Sequence variants of a minibinder against a QdtA cupin domain protein

Target, a sugar 3,4-ketoisomerase QdtA cupin domain-containing protein from Flavobacteriaceae: MASLVHIPGAVFEDERGLLTFFNTFDMSAVKRLYQIAPANTQIIRAWQGHQIEQKWFYCIQGSFLIQTVAIDDFDAPSPKAEIQKHQLSEKEPKVMHLPGGHASGIQATAPNSVLLVFSDVTLDESKADDYRFQVNYWKTEWMVSSQ

Starting minibinder, 81 residues: NDEDGIIEVDFEGFSLVDKQATLALKLAMNGQQMREFMRQLAKIKDPKKRRKFMREQSKKDLGEAAAEQYEREMDEWEAPQ

Predicted starting complex, target first:
């Protein structure tokens, strides 16, 4: 199973301002792009898993907490699986690659945040490889607005 | 209901140049521009109309030099090899 990686962006400044580049992000495999603009930081979208589909996450505006779990058995995942937490922010541009065989959860951690999600499968292929688990299936902490 | 804010583009038939230009253009846009750009892009199925749209959008948001670079890259992508 391929490991999760972060693809750093490069920044160039000219008379138009700052330009961000992702020269090492190979988009040749990408078949689909969607964007998520959560209405507020209370919304948690967890958990979505795929056996085959790979995703690349890029926070183009604001910031996100993304949590991931490697899945041993998609019919009955271990509830004790290790959770990894990733912070994505417009201030530190990077692309987070999530290989197949994982579940992910997403929460905006700043108002007016926008996340780009690239996928290597078509929508129809994704629907046939879509596994959903309850938000409390893995014990973890998300950002709380009052704390 | 939470998916009401999700806008999706199927890249079937897109050149690698168009995929890269899509990201570059979104990096130059505000939130309202990003949503409208995605909606328009999702509706274009004809490759020739997409190429015209992407060139015009590149000029508008990135400038004439970017639009000319996009056209050169598309010419190279479509050239016989």
């Amino acid at each position: 199973m391929a490991s999760l990686v972060h693809i750093p962006g490069a920044v160039f400044e000219d008379e138009r301002g700052l330009l961000t580049f992702f020269n090492t992000f190979d988009m040749s495999a990408v078949k689909r792009l969607y964007q998520i603009a959560p209405a507020n930081t209370q919304i948690i979208r967890a958990w979505q898993g795929h056996q085959i589909e790979q995703k690349w996450f890029y926070c183009i505006q604001g910031s996100f907490l993304i949590q991931t779990v490697a899945i041993d058995d998609f019919d009955a995942p271990s509830p004790k699986a290790e959770i990894q937490k990733h912070q994505l922010s417009e201030k530190e541009p990077k692309v987070m690659h999530l290989p197949g065989g994982h579940a992910s959860g997403i929460q905006a951690t700043a108002p007016n945040s926008v996340l780009l999600v690239f996928s290597d499968v078509t929508l129809d292929e994704s629907k046939a490889d879509d596994y959903r688990f309850q938000v409390n299936y893995w014990k973890t902490e998300w950002m709380v607005s009052s704390q | 209901n939470d998916e009401d804010g999700i806008i999706e583009v199927d890249f079937e038939g897109f050149s690698l140049v168009d995929k890269q230009a899509t990201l570059a253009l979104k990096l130059a846009m505000n939130g309202q521009q990003m949503r409208e750009f995605m909606r328009q892009l999702a509706k274009i199925k004809d490759p020739k109309k997409r190429r015209k749209f992407m060139r015009e959008q590149s000029k508008k948001d990135l400038g004439e030099a970017a639009a000319e670079q996009y056209e050169r890259e598309m010419d190279e992508w479509e050239a016989p090899q």

The site is built largely from target strands. The binder's strand pairs with one of them, with backbone hydrogen bonds from Ile7, Val9 and the adjoining loop residue Phe11 to target Gln35, Leu33 and Lys31, respectively. Binder Glu8 forms a salt bridge with target Arg32. In binder helix 1, Lys19 hydrogen-bonds to the target backbone at Ser28 and Val30, while Leu27 lies against target Thr20, Tyr58 and Ile60. Binder helix 2 places Met34 on target Ile60 and Met38 on target Leu33.

All structures and binding outcomes here are computed predictions, and none comes from an experiment. Changes refer to binder positions, and each mutant is built from and compared with the current lead, initially the starting design.

(1) F11M: a large predicted improvement in binding. Binder Phe11, in the loop after the strand, rests against target Val30, Lys31, Arg32 and Leu33. Methionine keeps the backbone hydrogen bond to target Lys31 and all of this packing except that on Val30, which binder Lys19 now contacts. New backbone hydrogen bonds join binder Gly5 to target Ala37 and binder Glu12 to target Lys31. A flexible, unbranched hydrophobic side chain may let the strand pairing extend at both ends. This mutant becomes the current lead.

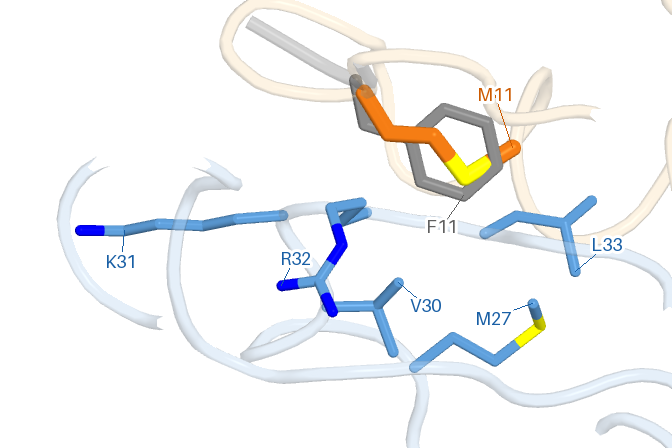
F11M beside target Val30, Lys31, Arg32 and Leu33, with the old side chain in gray, the new one in orange and target residues in blue. Here and below, any dashes link polar atoms that lie close in one sampled model; some don't hold up in repeat predictions, and the text doesn't count them.

(2) When introduced together, I6V+L16F+M34L are predicted to impair binding severely. In the current lead, binder Ile6 contacts target Tyr34 and Ile36, binder Leu16 contacts target Met27, and binder Met34 contacts target Ile60. The mutant cannot be placed reliably on the target. Every replacement is still hydrophobic, which suggests a problem of size or shape, but the responsible change cannot be identified.

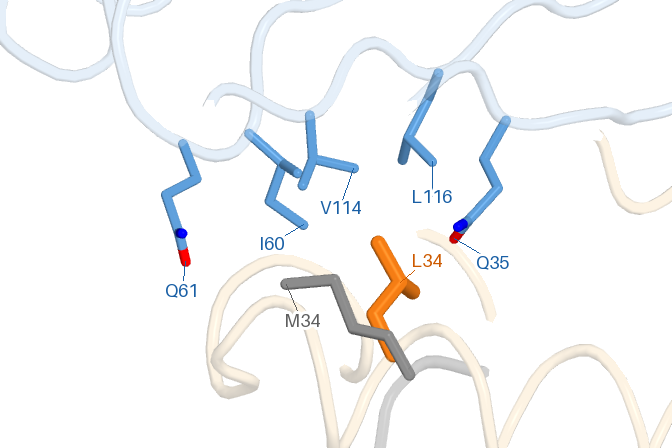
M34L with target Gln35, Ile60, Val114 and Leu116.

(3) The L27I mutant is predicted to bind much less avidly than the current lead. Binder Leu27 sits on target Tyr58 and Ile60, whereas isoleucine keeps Tyr58 and trades Ile60 for Thr20 and Phe22. Elsewhere, binder Ile6 loses target Ile36, although binder Glu12 and Gly31 gain contacts. Branching nearer the backbone may shift how helix 1 sits in this sequence, but the contacts do not account for so large a penalty.

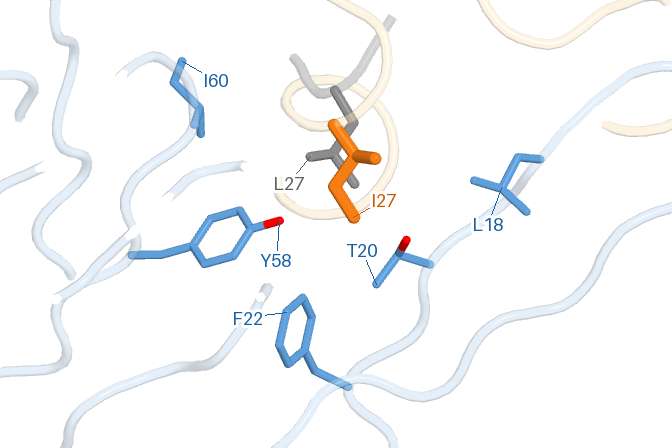
L27I among target Thr20, Phe22, Tyr58 and Ile60.

(4) I7H: a large computed impairment. Both isoleucine and histidine at this binder strand position make the backbone hydrogen bond to target Gln35. Binder Met38 loses its contact with target Gln35, and binder Met34 gains one with target Val114. These modest shifts leave the result unexplained.

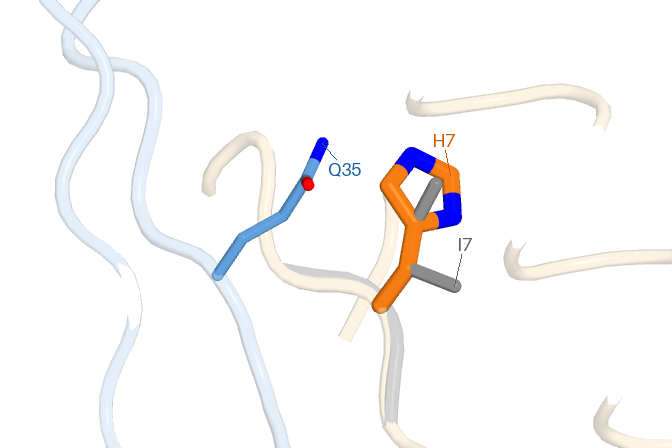
I7H next to target Gln35.

(5) When introduced into this binder, K26Y is expected to impair binding. Lys26, in binder helix 1, hydrogen-bonds to target Gln35 and leans on target Leu116. Tyrosine preserves both interactions and also reaches target Ile60. The added contact brings no net benefit, perhaps because a rigid aromatic ring is too bulky for this space.

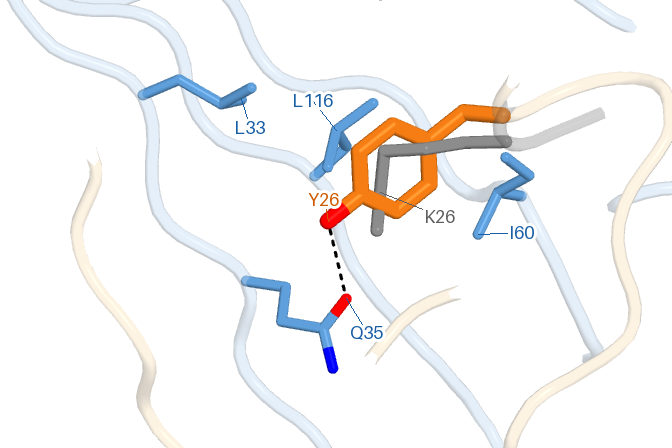
K26Y with target Leu33, Gln35, Ile60 and Leu116.

(6) The K19L mutant is expected to bind far less avidly than the current lead. Binder Lys19 hydrogen-bonds to the backbone of target Met27, Ser28 and Val30, while lying against Met27 and Val30. With leucine, no dependable binding mode emerges. A lysine ammonium group can donate hydrogen bonds to several carbonyls at once, which leucine cannot do, so the change plausibly removes an anchor on this target loop.

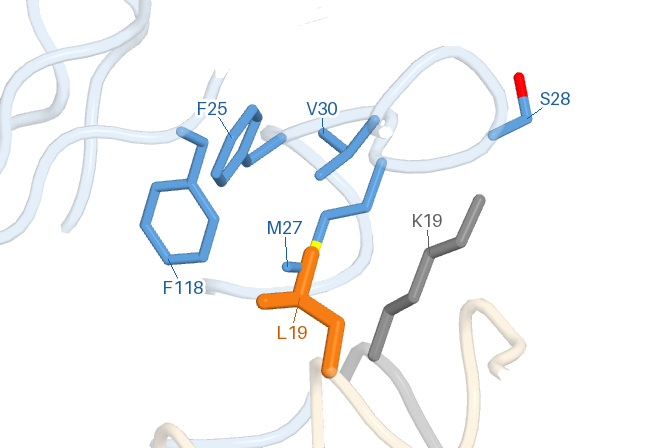
K19L laid onto the pose of the current lead, with target Phe25, Met27, Ser28 and Val30.

(7) K19Q+M38L: a large predicted loss of binding. The changes replace binder Lys19 at the target loop and binder Met38, which covers target Leu33, Tyr34 and Gln35. The mutant's position on the target is uncertain. Glutamine can donate hydrogen bonds, but it is neutral and shorter than lysine and may be a poor substitute. A contribution from M38L cannot be excluded.

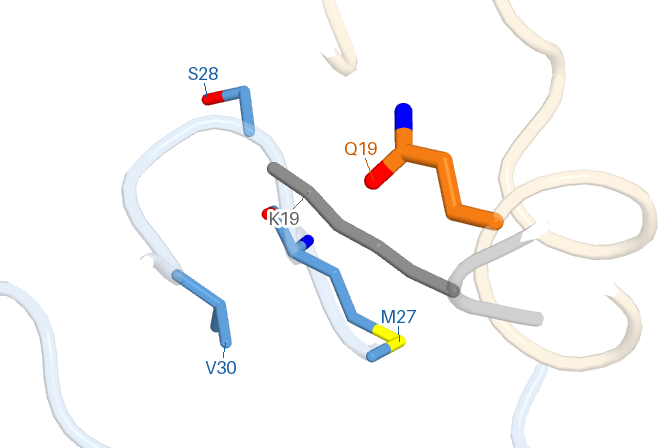
K19Q beside target Met27, Ser28 and Val30.

(8) Introducing L16I+K19Y sharply impairs modelled binding. Binder Leu16 and Lys19 both contact target Met27 in the current lead, and the mutant yields no well-defined complex. This is consistent with a need for lysine at the target loop, although the effect of L16I is not separated.

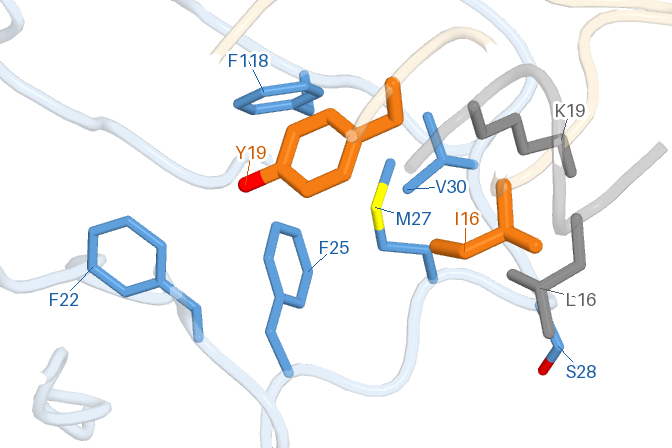
L16I+K19Y with target Phe25, Met27, Ser28 and Val30.

(9) The G31R+D61F mutant is predicted to bind more avidly than the current lead. Gly31, in binder helix 2, has no stable target contact. Arginine there hydrogen-bonds to the backbone of target Ala37, Pro38 and Ser113 and lies along target Ala37, Asn112 and Val114. Binder Met34 also gains target Val114. Position 61, in binder helix 3, makes no persistent target contact as either aspartate or phenylalanine. The arginine contacts offer one explanation, but Phe61 could act through the binder's own fold. Both changes are carried forward.

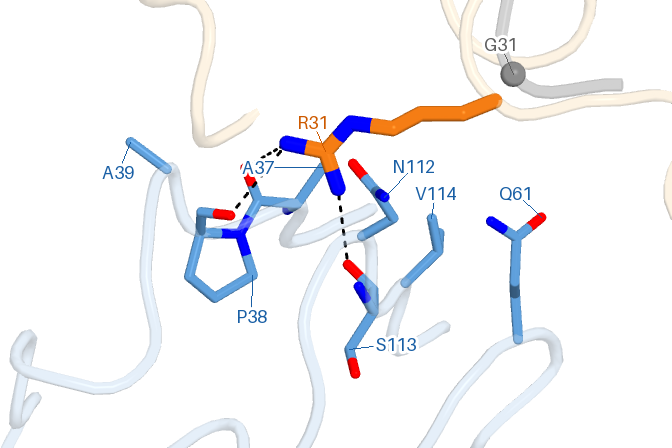
G31R with target Ala37, Pro38, Asn112, Ser113 and Val114.

(10) K26L+L27I+R31G: a predicted improvement. Binder Leu26 keeps target Leu116 but gives up the lysine's hydrogen bond to target Gln35. Binder Ile27 retains target Thr20 and Tyr58 and exchanges Ile60 for Phe22. The return to Gly31 removes the arginine contacts, leaving only a slight touch on target Gln61. Elsewhere, binder Asp4 gains a salt bridge with target Arg45, binder Leu23 gains target Phe118, and binder Ile6 loses target Ile36. Since L27I alone is unfavorable in mutant 3, its effect appears to depend on context, possibly on the neighboring Leu26. No single change can be credited. This mutant becomes the current lead.

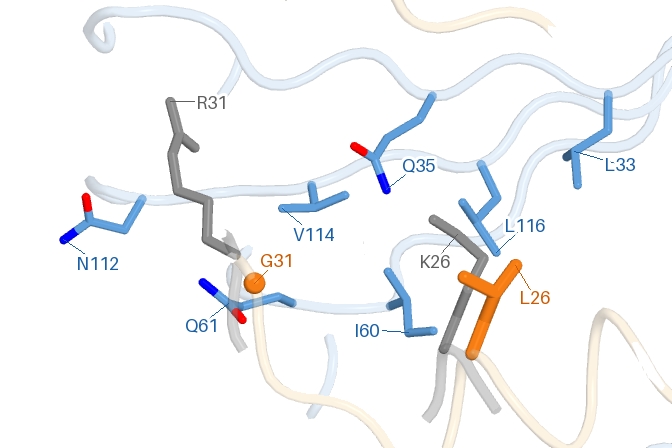
K26L+R31G with target Gln35, Gln61, Val114 and Leu116.

(11) When introduced into this binder, E8R has no appreciable effect on predicted binding. Glu8, on the binder strand, pairs with target Arg32 and contacts target Tyr34 and Leu123. Arginine keeps only the latter packing. Binder Asp4 also loses target Ala37 and Arg45, while binder Leu23 gains target Met27. The salt bridges thus appear dispensable. The change is not retained.

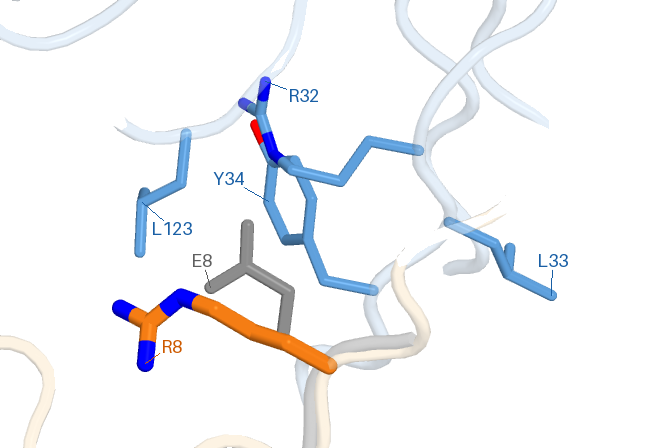
E8R beside target Arg32, Tyr34 and Leu123.

(12) The G5E+I7E+I27N mutant is expected to bind about as well as the current lead. Binder position 5 stays peripheral, and binder Glu7 keeps the backbone hydrogen bond to target Gln35 while adding packing there. Binder Asn27 loses the isoleucine's packing on target Thr20 and Phe22 but hydrogen-bonds to target Tyr58 and the Thr20 backbone. Binder Asp4 loses its bond to target Ala37. Polar interactions may compensate for lost hydrophobic contact at position 27. The current lead is kept.

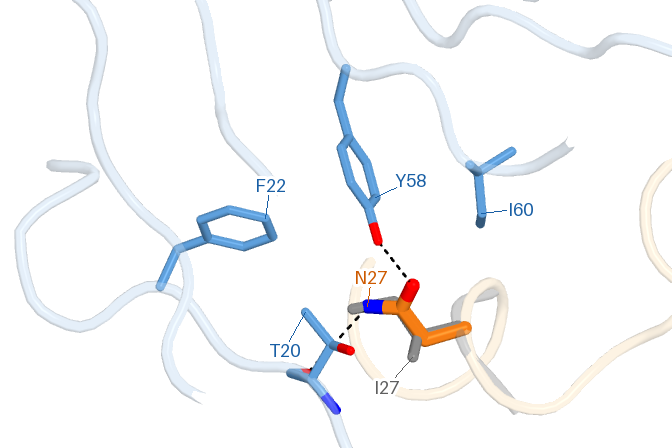
I27N among target Thr20, Phe22, Tyr58 and Ile60.

(13) Q20R+I27L+M38V: a large predicted impairment. Binder position 20 loses its marginal contact with target Met27, and binder Leu27 keeps target Phe22 and Tyr58 but not Thr20. Where binder Met38 covers target Leu33 and Tyr34, valine only grazes target Gln35. Hydrogen bonds from binder Asp4, Ile7 and Lys19 to target Ala37, Gln35 and Met27, respectively, disappear, despite extra packing by binder Ile6 and Val9. Valine may be too short to support the paired strands, though its effect is not isolated.

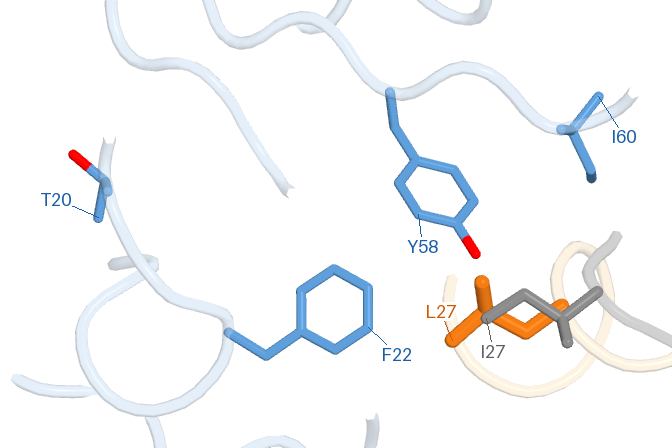
I27L with target Thr20, Phe22, Tyr58 and Ile60.

(14) Introducing M11E+Q20F is predicted to weaken binding greatly. Binder Met11 lies across target Lys31, Arg32 and Leu33, whereas binder Gln20 only brushes target Met27. No reliable complex is obtained for the mutant. A carboxylate may suit position 11 poorly despite the basic target residues nearby, but the bulk of Phe20 could also interfere.

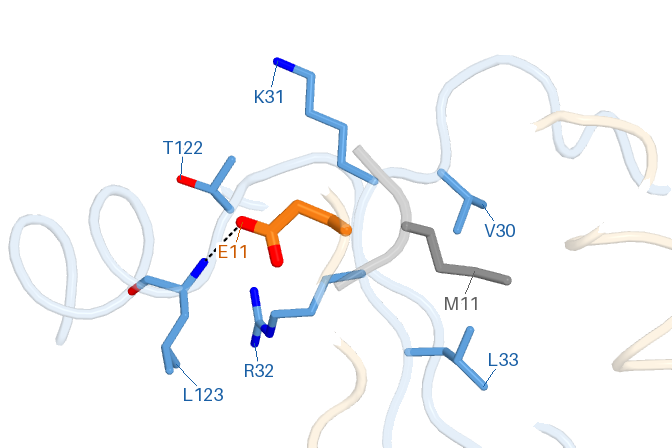
M11E with target Val30, Lys31, Arg32 and Leu33.

(15) The M11D+M34L mutant is computed to bind far less avidly than the current lead. Binder Asp11 keeps the backbone hydrogen bond to target Lys31 but loses the methionine's packing on target Lys31, Arg32 and Leu33. Binder Glu12 loses its bond to target Lys31, while binder Gly5 gains one to target Gln35. Binder Leu34 contacts target Ile60 as methionine does. The contacts point to lost nonpolar packing at position 11, although M34L is also present in the unfavorable mutant 2.

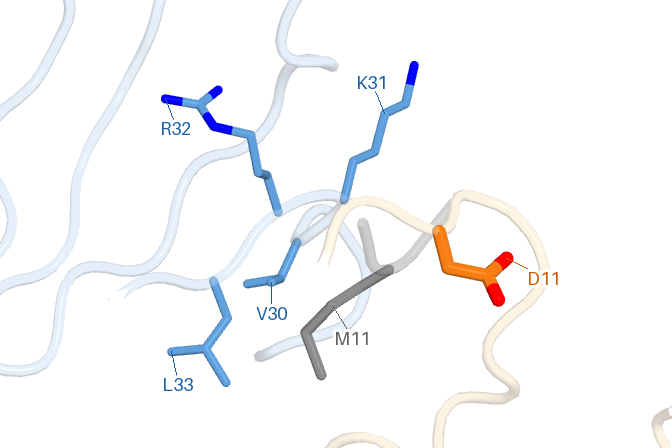
M11D beside target Val30, Lys31, Arg32 and Leu33.

(16) D10S+G31R: a predicted wash. Binder position 10 only skims target Lys31 with either side chain. Unlike glycine, binder Arg31 reaches target Asn112 and Val114 and hydrogen-bonds to the target Ser113 backbone, while binder Glu12 loses its bond to target Lys31. Gains and losses may cancel, or the arginine may simply add little. Neither change is retained.

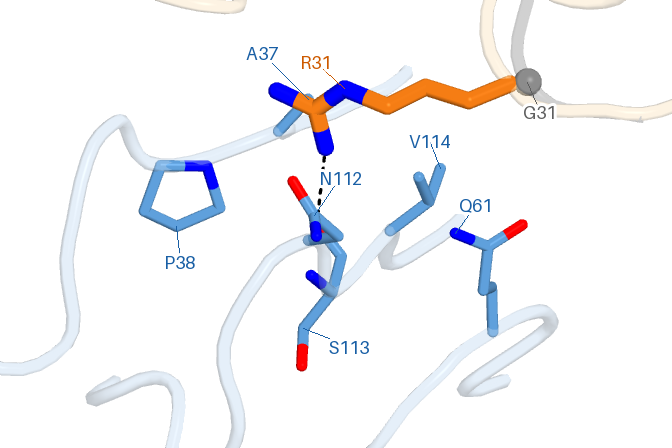
G31R with target Gln61, Asn112, Ser113 and Val114.

(17) When introduced together, M11L+M38F+K43E are expected to impair binding. Binder Leu11 contacts the same target residues as methionine, binder Phe38 adds target Gln35 to Leu33 and Tyr34, and position 43 has no lasting target contact before or after. Binder Glu12 gains a salt bridge with target Lys31, and binder Glu8 loses packing on target Arg32. The contacts give no clear cause, though methionine's flexibility may allow a better fit at position 11 or 38.

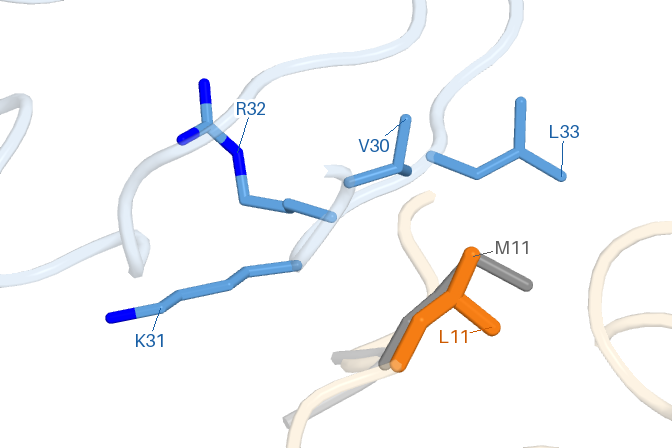
M11L with target Val30, Lys31, Arg32 and Leu33.

(18) The N1L+E8S mutant is predicted to bind about as well as the current lead. Binder position 1 loses a glancing contact with target Arg45. Binder Ser8 lacks the glutamate's salt bridge to target Arg32 and most of its packing. Binder Asp4 and Ile7 lose their backbone bonds to target Ala37 and Gln35, while binder Glu12 gains a possibly compensating salt bridge with target Lys31. As in mutant 11, position 8 appears tolerant. The changes are not retained.

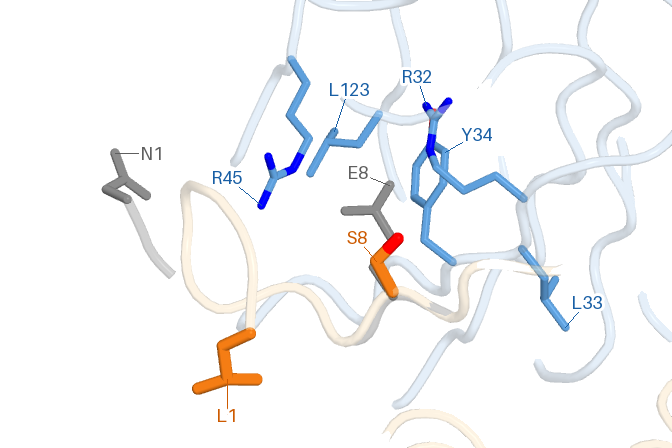
N1L+E8S with target Arg32, Tyr34, Arg45 and Leu123.

The best design overall is mutant 10, which differs from the start by F11M+K26L+L27I+D61F. It is predicted to bind far better than the starting design, and its interface is modelled with confidence.

Final sequence: NDEDGIIEVDMEGFSLVDKQATLALLIAMNGQQMREFMRQLAKIKDPKKRRKFMREQSKKFLGEAAAEQYEREMDEWEAPQ

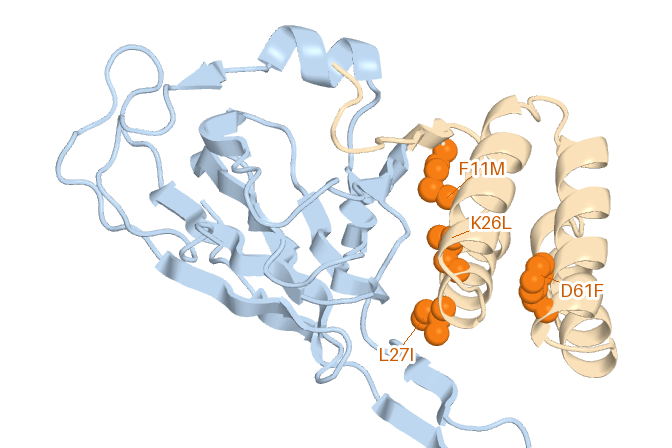
The whole final complex, with the target in pale blue, the binder in pale orange and side chains that differ from the start as orange spheres.

The predictions favor a binder that pairs its backbone with the target segment from Lys31 to Ala37, through binder Asp4, Ile7, Val9, Met11 and Glu12. The clearest side-chain preferences are a flexible, hydrophobic methionine at position 11 and a lysine at position 19 that donates hydrogen bonds to the backbone of target Met27, Ser28 and Val30.

Beside the strand, they favor aliphatic side chains on the binder helices: Leu16 on target Met27, Leu23 on target Phe25, Tyr58 and Phe118, Leu26 on target Leu116, Met34 on target Ile60, and Met38 on target Leu33 and Tyr34. These preferences rest on modelled contacts and combined changes, so they are less certain. Binder position 27, facing target Thr20 and Tyr58, accepts isoleucine or a hydrogen-bonding asparagine in designs carrying Leu26 and Phe61. Binder positions 1, 5, 8, 10 and 31 appear permissive.

The predictions argue against replacing binder Lys19, and against phenylalanine at position 11, histidine at 7, tyrosine at 26 and L27I on its own. With less certainty, they also disfavor acidic residues at position 11 and substitutes for binder Met34 or Met38.